Researcher: The target is aminopeptidase N from Streptomyces: MWLNEGFATYAEWLWQEDHGGKSAQEIFESFYEGTRPESEGIWDFPPTDPPSAGRVSDSPVYGRGAMTLHKVREAVGDTAFFDILRGWTKRHRHKNVDTEDFLVFCEAKAGKDLTEVFDTWLFGESKPKDP

The starting antibody Fv, numbered sequentially along each chain, is: VH: QVQLQQSGPRLVRPSQTLSLTCAISGDSVSTSRIAWSWIRQSPSRGLEWLGRTVRYRDWENDYAVSVKSRITVNPDTSRNQFTLQLNSVTPEDTALYYCARLGYGNASFDIWGQGTLVTVSS VL: QSALTQPASVSGSPGQSITISCTGTSSDIGGYGGASWYQQHPDKAPKVLLYETSKRASGVSSRFSGSKSGNTASLTISGLQAEDQADYHCSSLATDDALVFGGGTKLTVL

The two are predicted to dock like this:
């Protein structure tokens, strides 16, 4: 499932942001522009639909997962976003969950429809035209 | 068409438990993403959210801090309804009680019951 | 004490526009996806007007509009009509999975 890898990747971006490195926005932009080694092949498939089980750890799963989380943060703001991170980890720790469970949880925490964010950044088959 | 029909006693004595029922038609209490909520209204405090129950994979409940030690909201899937129990009531719990459906992604109470005026008095 | 602050009353004449404010904090209005607004006529249950700050519920006139700036949400009613005379309530998500309401505003149409 893309979510674990996306969270782990985005946590690295947050650590850099909090510890004198690049901001999460700057890192997002480098992935979108394709200027990082980690962005190679990032648009080859949607993170939710890898072409094989051996591809679940590929760049689309890690990179696009983190980019999607960043777009959620932009859409809902920091207060709701960090509530989402804390709440999801605590409430779903020992559960088998899917992408729809996460989408619904994000919407409930934020009080906002996030379908377009997920359609564009997570489910989309190609690079979005605008960052 | 979704409708909520409330029932329950209108007079409750201090220290007893207030119990109200909200029957759902046109929707299911088990519908994913839909929180089923209780709200009360009084002249001194206006509208006050009390709590909700919602089905994810498991049932989850959230309660207002002001009543958290005394409140329970329970779904009843076999009767397609949900209930409010408020323990140890005082005259300050006198209010017009509503059940309402909360659209889970948009955080709005889009369907309301008809209201039940509950008086807590000796 | 309501968590969100609304004026107790506002008034306007038919045809005018009025605005009702709803002020909270970064822990509710300012931190979550938007406010909701409800209209309540005497002896009736509240009826949702707006959700997510500015989206109108089904069947609600375009005379009702909403906005948010910082910790304050606003409901604007244009082309005021006699039937708009009612109580108006705002609400928001808040921290710890709570929901909060404003104290309500009585609109009088003179």
């Amino acid at each position: 499932m893309w979510l674990n890898e996306g969270f782990a990747t985005y946590a690295e971006w947050l650590w850099q942001e909090d510890h004198g490195g690049k901001s999460a926005q700057e890192i997002f932009e480098s992935f979108y522009e394709g200027t990082r080694p980690e962005s190679e092949g990032i648009w080859d498939f949607p993170p939710t639909d890898p072409p094989s089980a051996g591809r679940v750890s590929d760049s689309p799963v890690y990179g696009r997962g983190a980019m999607t989380l960043h777009k959620v943060r932009e859409a809902v703001g920091d207060t709701a976003f960090f509530d989402i991170l804390r709440g999801w980890t605590k409430r779903h720790r020992h559960k088998n969950v899917d992408t729809e469970d996460f989408l619904v949880f994000c919407e409930a925490k934020a009080g906002k429809d996030l379908t377009e964010v997920f359609d564009t950044w997570l489910f989309g088959e190609s690079k979005p035209k605008d960052p | 068409q979704v409708q909520l029909q409330q029932s329950g006693p209108r007079l409750v004595r201090p220290s007893q438990t207030l119990s109200l029922t909200c029957a759902i038609s046109g929707d299911s209490v088990s519908t994913s993403r839909i929180a089923w909520s209780w709200i009360r209204q009084s002249p001194s405090r206006g509208l006050e959210w009390l709590g909700r129950t919602v089905r994810y994979r498991d049932w989850e409940n959230d309660y207002a801090v002001s009543v958290k030690s005394r409140i329970t909201v329970n779904p009843d899937t076999s009767r397609n309804q949900f209930t409010l129990q408020l323990n140890s009531v005082t005259p300050e719990d006198t209010a017009l009680y509503y059940c309402a459906r909360l659209g889970y992604g948009n955080a709005s109470f889009d369907i309301w019951g008809q209201g039940t005026l509950v008086t807590v008095s000796s | 004490q309501s968590a969100l602050t609304q004026p107790a009353s506002v008034s306007g004449s038919p045809g005018q526009s009025i605005t009702i404010s709803c002020t909270g904090t970064s822990s509710d209005i300012g931190g979550y996806g938007g406010a909701s607004w409800y209209q309540q006529h005497p002896d009736k249950a509240p009826k949702v007007l707006l959700y997510e700050t500015s989206k109108r519920a089904s069947g609600v006139s375009s005379r009702f509009s909403g906005s948010k700036s910082g910790n304050t949400a606003s409901l604007t009613i244009s082309g005021l009509q006699a039937e708009d005379q009612a109580d108006y309530h705002c609400s928001s998500l808040a921290t710890d999975d709570a929901l909060v309401f404003g104290g309500g505003t009585k609109l009088t149409v003179l």

Modeller: All structures and binding effects here are computed, not measured.

Researcher: What happens with heavy arginine 57 to glycine plus light glycine 33 to asparagine?

Modeller: Predicted affinity is higher, and this mutant becomes the reference. In CDR-H2, heavy Arg57's salt bridges to target Asp98 and Asp101 give way to a backbone hydrogen bond with Asp101. In CDR-L1, light Asn33 keeps the backbone bond to target Ala110, adds hydrogen bonds to the Val76 and Ala110 backbones, and rests against Val76 and Lys112. Either edit could be responsible.

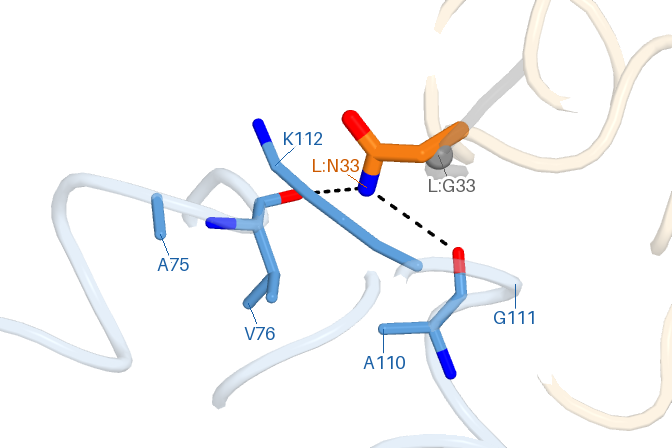
Light glycine 33 to asparagine, old residue gray and new orange, with target Val76, Ala110 and Lys112 in blue. These views use one predicted model apiece and draw its polar contacts as dashes; only those that persist from model to model count as bonds in the text.

Researcher: And heavy tyrosine 56 to phenylalanine with light aspartate 97 to alanine?

Modeller: Predicted affinity is about the same, so the reference stays. Heavy Phe56 loses target His92 but still covers Val104, Phe105 and Ala108, suggesting that the ring matters more than the hydroxyl. In CDR-L3, light Ala97 gives up salt bridges to target Arg91 and Lys109.

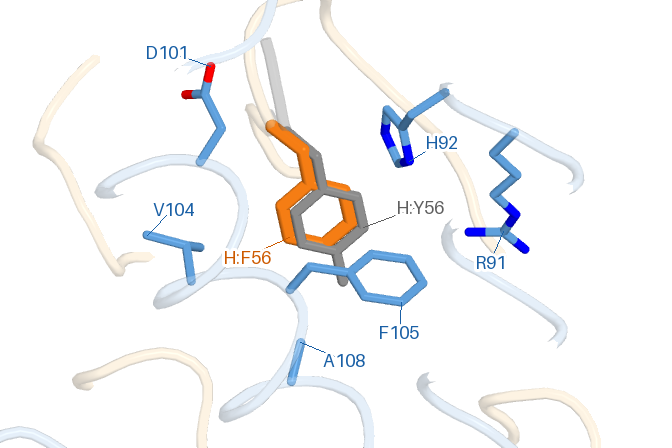
Heavy tyrosine 56 to phenylalanine, beside target His92, Val104, Phe105 and Ala108.

Researcher: What about heavy asparagine 106 to phenylalanine with light asparagine 33 to arginine?

Modeller: This is expected to be a far weaker binder, with no reliable placement on the target. Heavy Asn106 in CDR-H3 has no stable contact to lose, whereas light Asn33 lies against target Val76 and Lys112. Arginine might crowd that spot or repel the lysine, though the phenylalanine could also interfere.

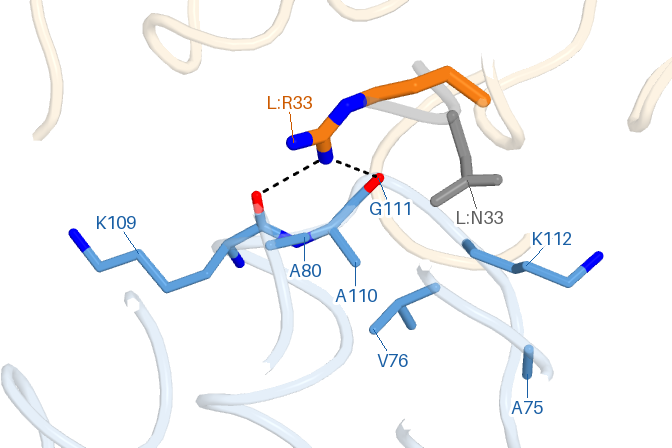
Light asparagine 33 to arginine, near target Val76, Ala110 and Lys112.

Researcher: And light asparagine 33 to alanine alone?

Modeller: Predicted affinity is higher, making this the reference. Light Ala33 loses the asparagine's hydrogen bonds and only grazes target Ala110, Gly111 and Lys112. Elsewhere, light Glu52 gains a salt bridge to target Lys112 and heavy Arg52 bonds to the target's Ala108 backbone, while heavy Asp62 loses its bridge to target Arg91. The smaller side chain may let neighbouring loops settle better.

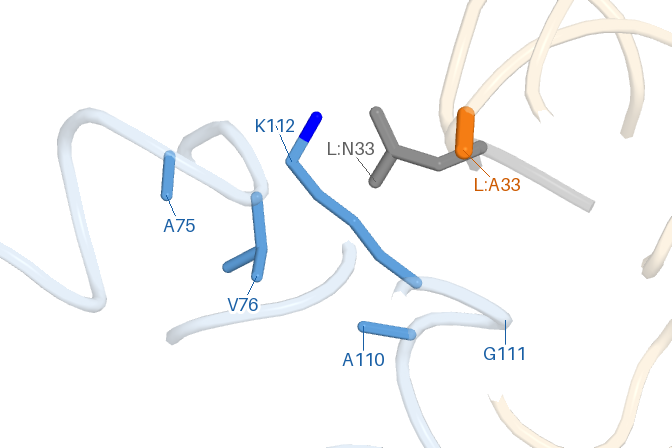
Light asparagine 33 to alanine, beside target Val76, Ala110, Gly111 and Lys112.

Researcher: How about heavy arginine 33 to asparagine with heavy glycine 105 to aspartate?

Modeller: Predicted affinity is far lower, and the binding position is uncertain. In the reference, heavy Arg33 of CDR-H1 lies along target Leu103 and Val104, pairs with Glu107 and Asp113, and hydrogen-bonds to Thr115. Asparagine lacks that reach and charge. Heavy Gly105 in CDR-H3 skims the same acidic residues, which could repel an aspartate.

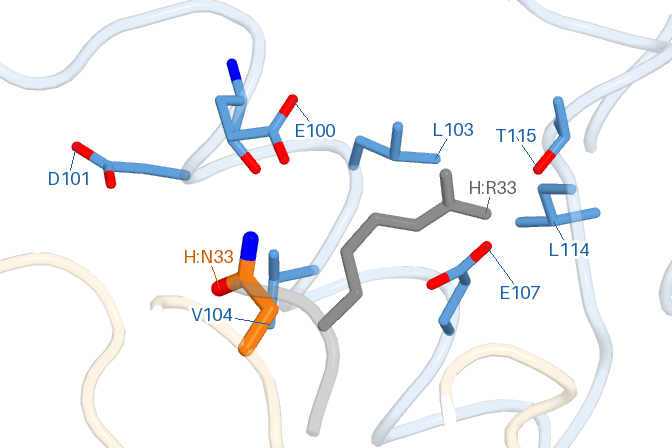
Heavy arginine 33 to asparagine, overlaid on the reference pose near target Leu103, Val104, Glu107 and Thr115.

Researcher: What does heavy arginine 52 to tryptophan do alongside light glutamate 52 to tyrosine?

Modeller: A far weaker binder is expected, with no dependable complex. Heavy Arg52 bonds to the target's Ala108 backbone, while light Glu52 in CDR-L2 pairs with target Lys112 and bonds to the Asp113 backbone. Bulky aromatics may be poor substitutes at either polar contact.

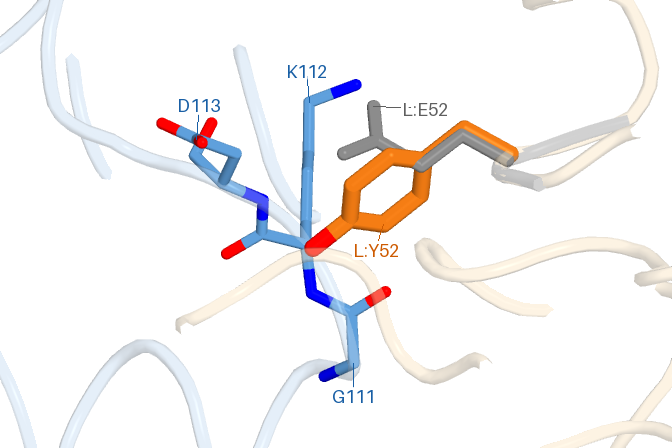
Light glutamate 52 to tyrosine, overlaid on the reference pose near target Lys112 and Asp113.

Researcher: And heavy arginine 33 to threonine with light glutamate 52 to tyrosine?

Modeller: Again predicted affinity is far lower, and no clear binding mode emerges. The edits remove the charged partners of target Glu107, Asp113 and Lys112, a plausible cause, though their effects cannot be separated.

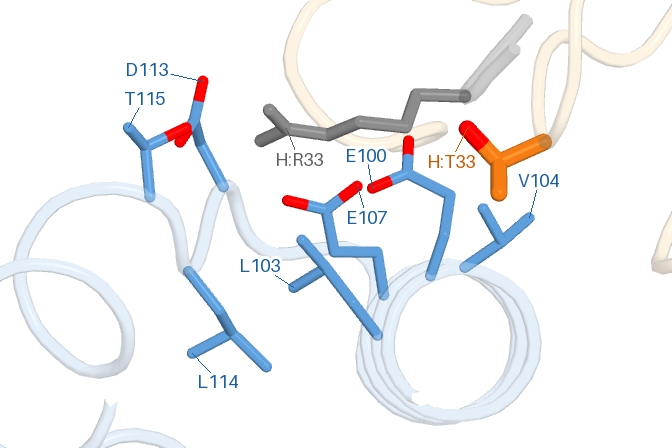
Heavy arginine 33 to threonine, overlaid on the reference pose near target Glu107, Asp113 and Thr115.

Researcher: What about heavy valine 54 to phenylalanine?

Modeller: This mutant is expected to be a weaker binder. Heavy Val54 in CDR-H2 only brushes target Val104, and phenylalanine only brushes target Arg91. Heavy Tyr104 gains packing against target Val104 and Ala108, but heavy Arg52 and Asn106 lose their contacts with that alanine. These mixed changes don't clearly explain the result.

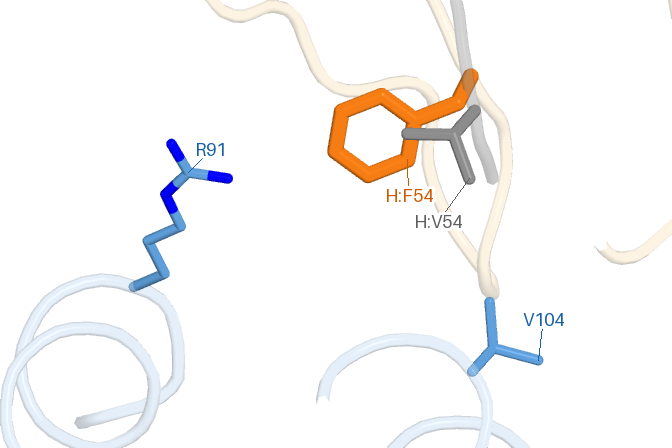
Heavy valine 54 to phenylalanine, with target Arg91 and Val104.

Researcher: And heavy serine 32 to asparagine with heavy arginine 33 to histidine?

Modeller: Predicted affinity is far lower, with the placement unresolved. Heavy Ser32 hydrogen-bonds to target Glu100 in the reference, which asparagine might disturb. Histidine, shorter than arginine and mostly neutral, probably cannot maintain the bridges to target Glu107 and Asp113.

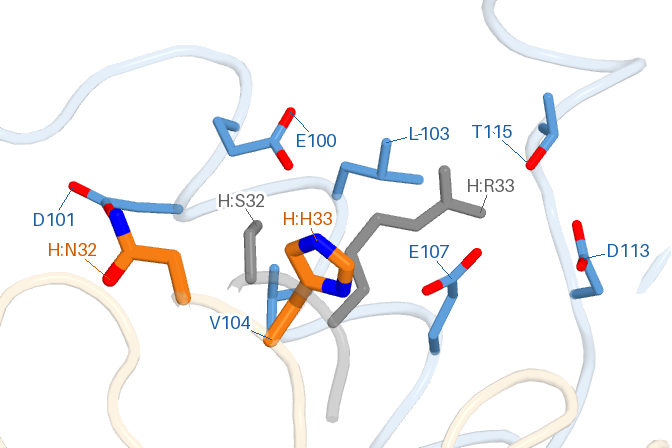
Heavy serine 32 to asparagine and arginine 33 to histidine, overlaid on the reference pose near target Glu100, Glu107 and Asp113.

Researcher: How does heavy arginine 33 to asparagine fare with heavy glycine 105 to serine?

Modeller: It is expected to be a far weaker binder and cannot be placed reliably. Serine is neutral, so repulsion from an added charge isn't needed for such a drop. The missing arginine, or crowding near target Glu107 and Asp113, could suffice.

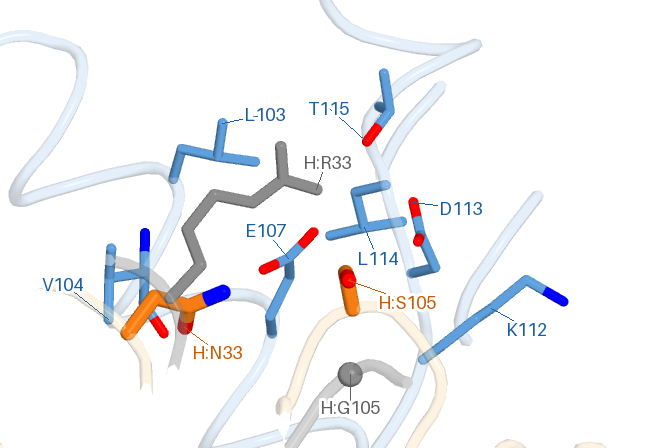
Heavy arginine 33 to asparagine and glycine 105 to serine, overlaid on the reference pose near target Glu107, Lys112 and Asp113.

Researcher: What about heavy arginine 52 to leucine with heavy tyrosine 56 to phenylalanine?

Modeller: Predicted affinity is lower, and the binder shifts. Heavy Leu52 loses the bond to target Ala108, while heavy Phe56 keeps its packing and adds target His92. Heavy Arg33 trades its bridge with target Glu107 for one with Asp101. Since the phenylalanine appears tolerated in the earlier pair, leucine is the likelier cause.

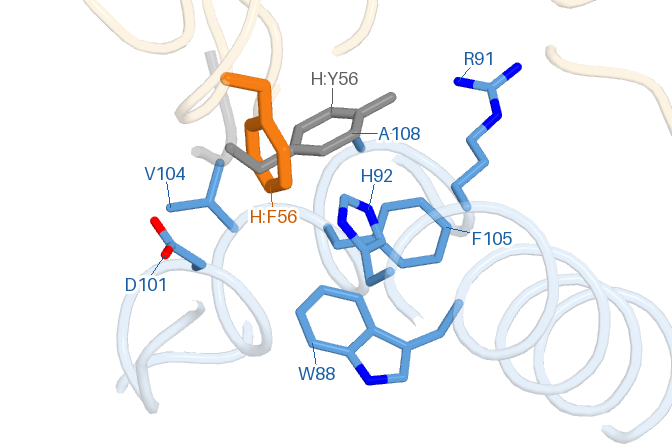
Heavy tyrosine 56 to phenylalanine, among target His92, Asp101, Val104 and Phe105.

Researcher: And heavy arginine 52 to lysine with light glutamate 52 to asparagine?

Modeller: The prediction is a far weaker binder, of uncertain orientation. Lysine keeps the charge but may not reproduce arginine's bond to target Ala108, and asparagine cannot form a salt bridge with target Lys112.

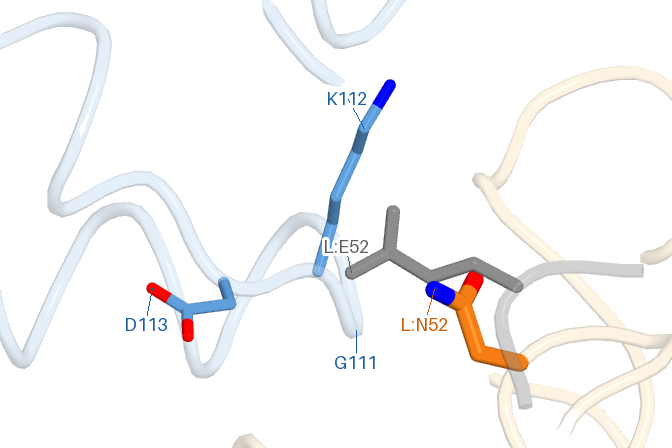
Light glutamate 52 to asparagine, beside target Gly111, Lys112 and Asp113.

Researcher: What follows from heavy glutamate 60 to leucine with heavy glycine 105 to asparagine?

Modeller: Predicted affinity is far lower. Heavy Leu60 in CDR-H2 forfeits the salt bridge to target Arg91. Heavy Asn105 presses against target Glu107 and Asp113, bonding backbone to backbone with the latter, while heavy Arg33 loses its bridge to that aspartate. The added side chain may displace a more useful contact, though either edit could be costly.

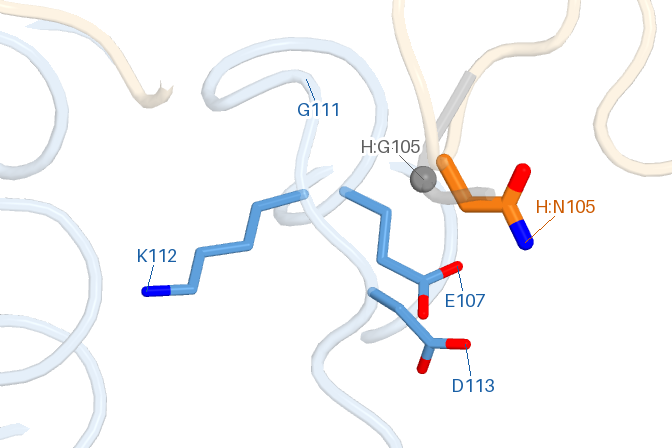
Heavy glycine 105 to asparagine, beside target Glu107, Lys112 and Asp113.

Researcher: And heavy glycine 103 to valine with heavy tyrosine 104 to leucine?

Modeller: This is expected to be a stronger binder and becomes the reference. In CDR-H3, heavy Tyr104 only grazes target Gly111, whereas leucine nestles against Glu107 and Ala108, perhaps fitting the helix better. Heavy position 103 makes no lasting contact either way, but valine might shape the loop. Heavy Asp62 regains target Arg91, while heavy Arg52 loses its bond to target Ala108. Neither edit can take sole credit.

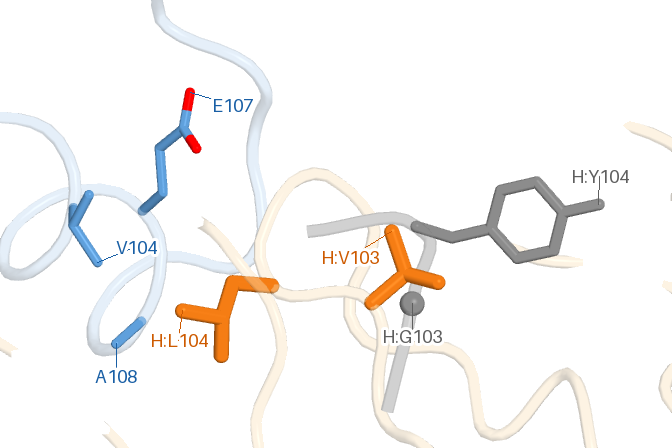
Heavy glycine 103 to valine and tyrosine 104 to leucine, with the old binder overlaid on the new pose near target Val104, Glu107 and Ala108.

Researcher: How about heavy arginine 33 to phenylalanine with light tyrosine 32 to lysine?

Modeller: Predicted affinity is far lower, without a trustworthy complex. Phenylalanine cannot replace arginine's polar contacts with target Glu107 and Thr115. Light Tyr32 in CDR-L1 covers target Thr79 and Ala80 and hydrogen-bonds to Asp83. Lysine could pair with that acid but lacks the ring's flat surface.

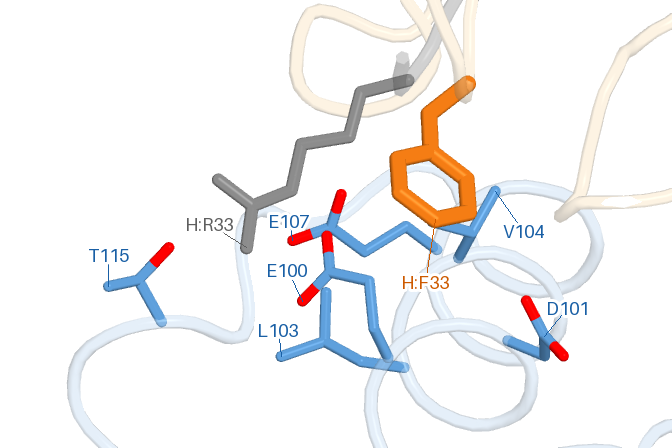
Heavy arginine 33 to phenylalanine, overlaid on the reference pose near target Leu103, Glu107 and Thr115.

Researcher: And heavy arginine 33 to asparagine with heavy glycine 105 to aspartate, on this reference?

Modeller: Here too a far weaker binder is expected, with no settled placement. Heavy Gly105 now bonds backbone to backbone with target Lys112 and Asp113, probably leaving little room for aspartate, and the other edit removes the bridge to target Glu107.

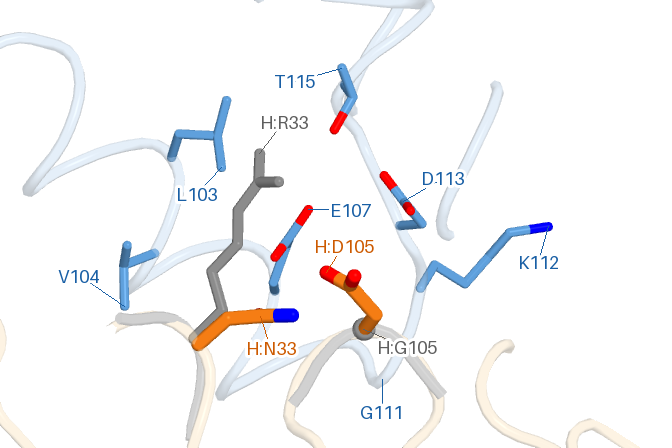
Heavy arginine 33 to asparagine and glycine 105 to aspartate, overlaid on the reference pose near target Glu107, Lys112 and Asp113.

Researcher: Which design ranks best overall?

Modeller: The one carrying heavy Gly57, Val103 and Leu104 with light Ala33. Its predicted affinity is far higher than the start's, and its interface is modelled with confidence: VH: QVQLQQSGPRLVRPSQTLSLTCAISGDSVSTSRIAWSWIRQSPSRGLEWLGRTVRYGDWENDYAVSVKSRITVNPDTSRNQFTLQLNSVTPEDTALYYCARLVLGNASFDIWGQGTLVTVSS VL: QSALTQPASVSGSPGQSITISCTGTSSDIGGYAGASWYQQHPDKAPKVLLYETSKRASGVSSRFSGSKSGNTASLTISGLQAEDQADYHCSSLATDDALVFGGGTKLTVL

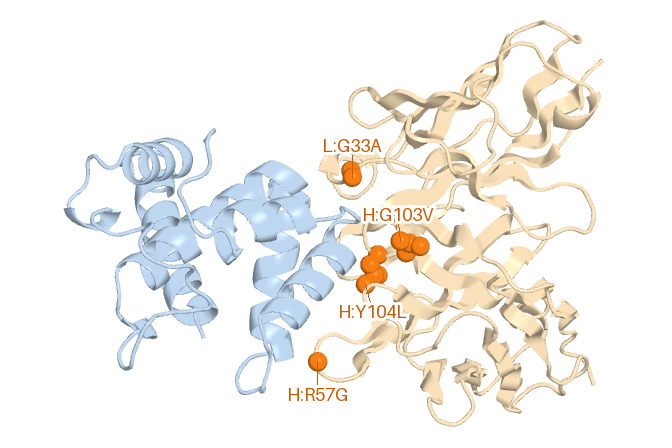
The whole final complex, target pale blue and binder pale orange, with side chains that differ from the start as orange spheres.

Researcher: What does this target want from a binder?

Modeller: The predictions favor complementary charges around a snugly covered helix. Heavy Arg33 supplies a long positive side chain for target Glu107, while acidic heavy Glu60 and Asp62 face target Arg91. An aromatic ring at heavy 56 covers target Val104, Phe105 and Ala108, alongside leucine at heavy 104, introduced with valine at 103. Light Tyr32 provides a ring for target Thr79 and Ala80 and a hydrogen bond to Asp83. Near the target loop around Lys112, small residues are favored: alanine at light 33 and glycine at heavy 105.

The predictions argue against phenylalanine at heavy 54, and against replacing heavy Arg33, Arg52 or Gly105, or light Glu52, although those replacements appear only in paired edits. Extra hydrogen bonds alone do not ensure higher predicted affinity, as alanine outranking asparagine at light 33 shows.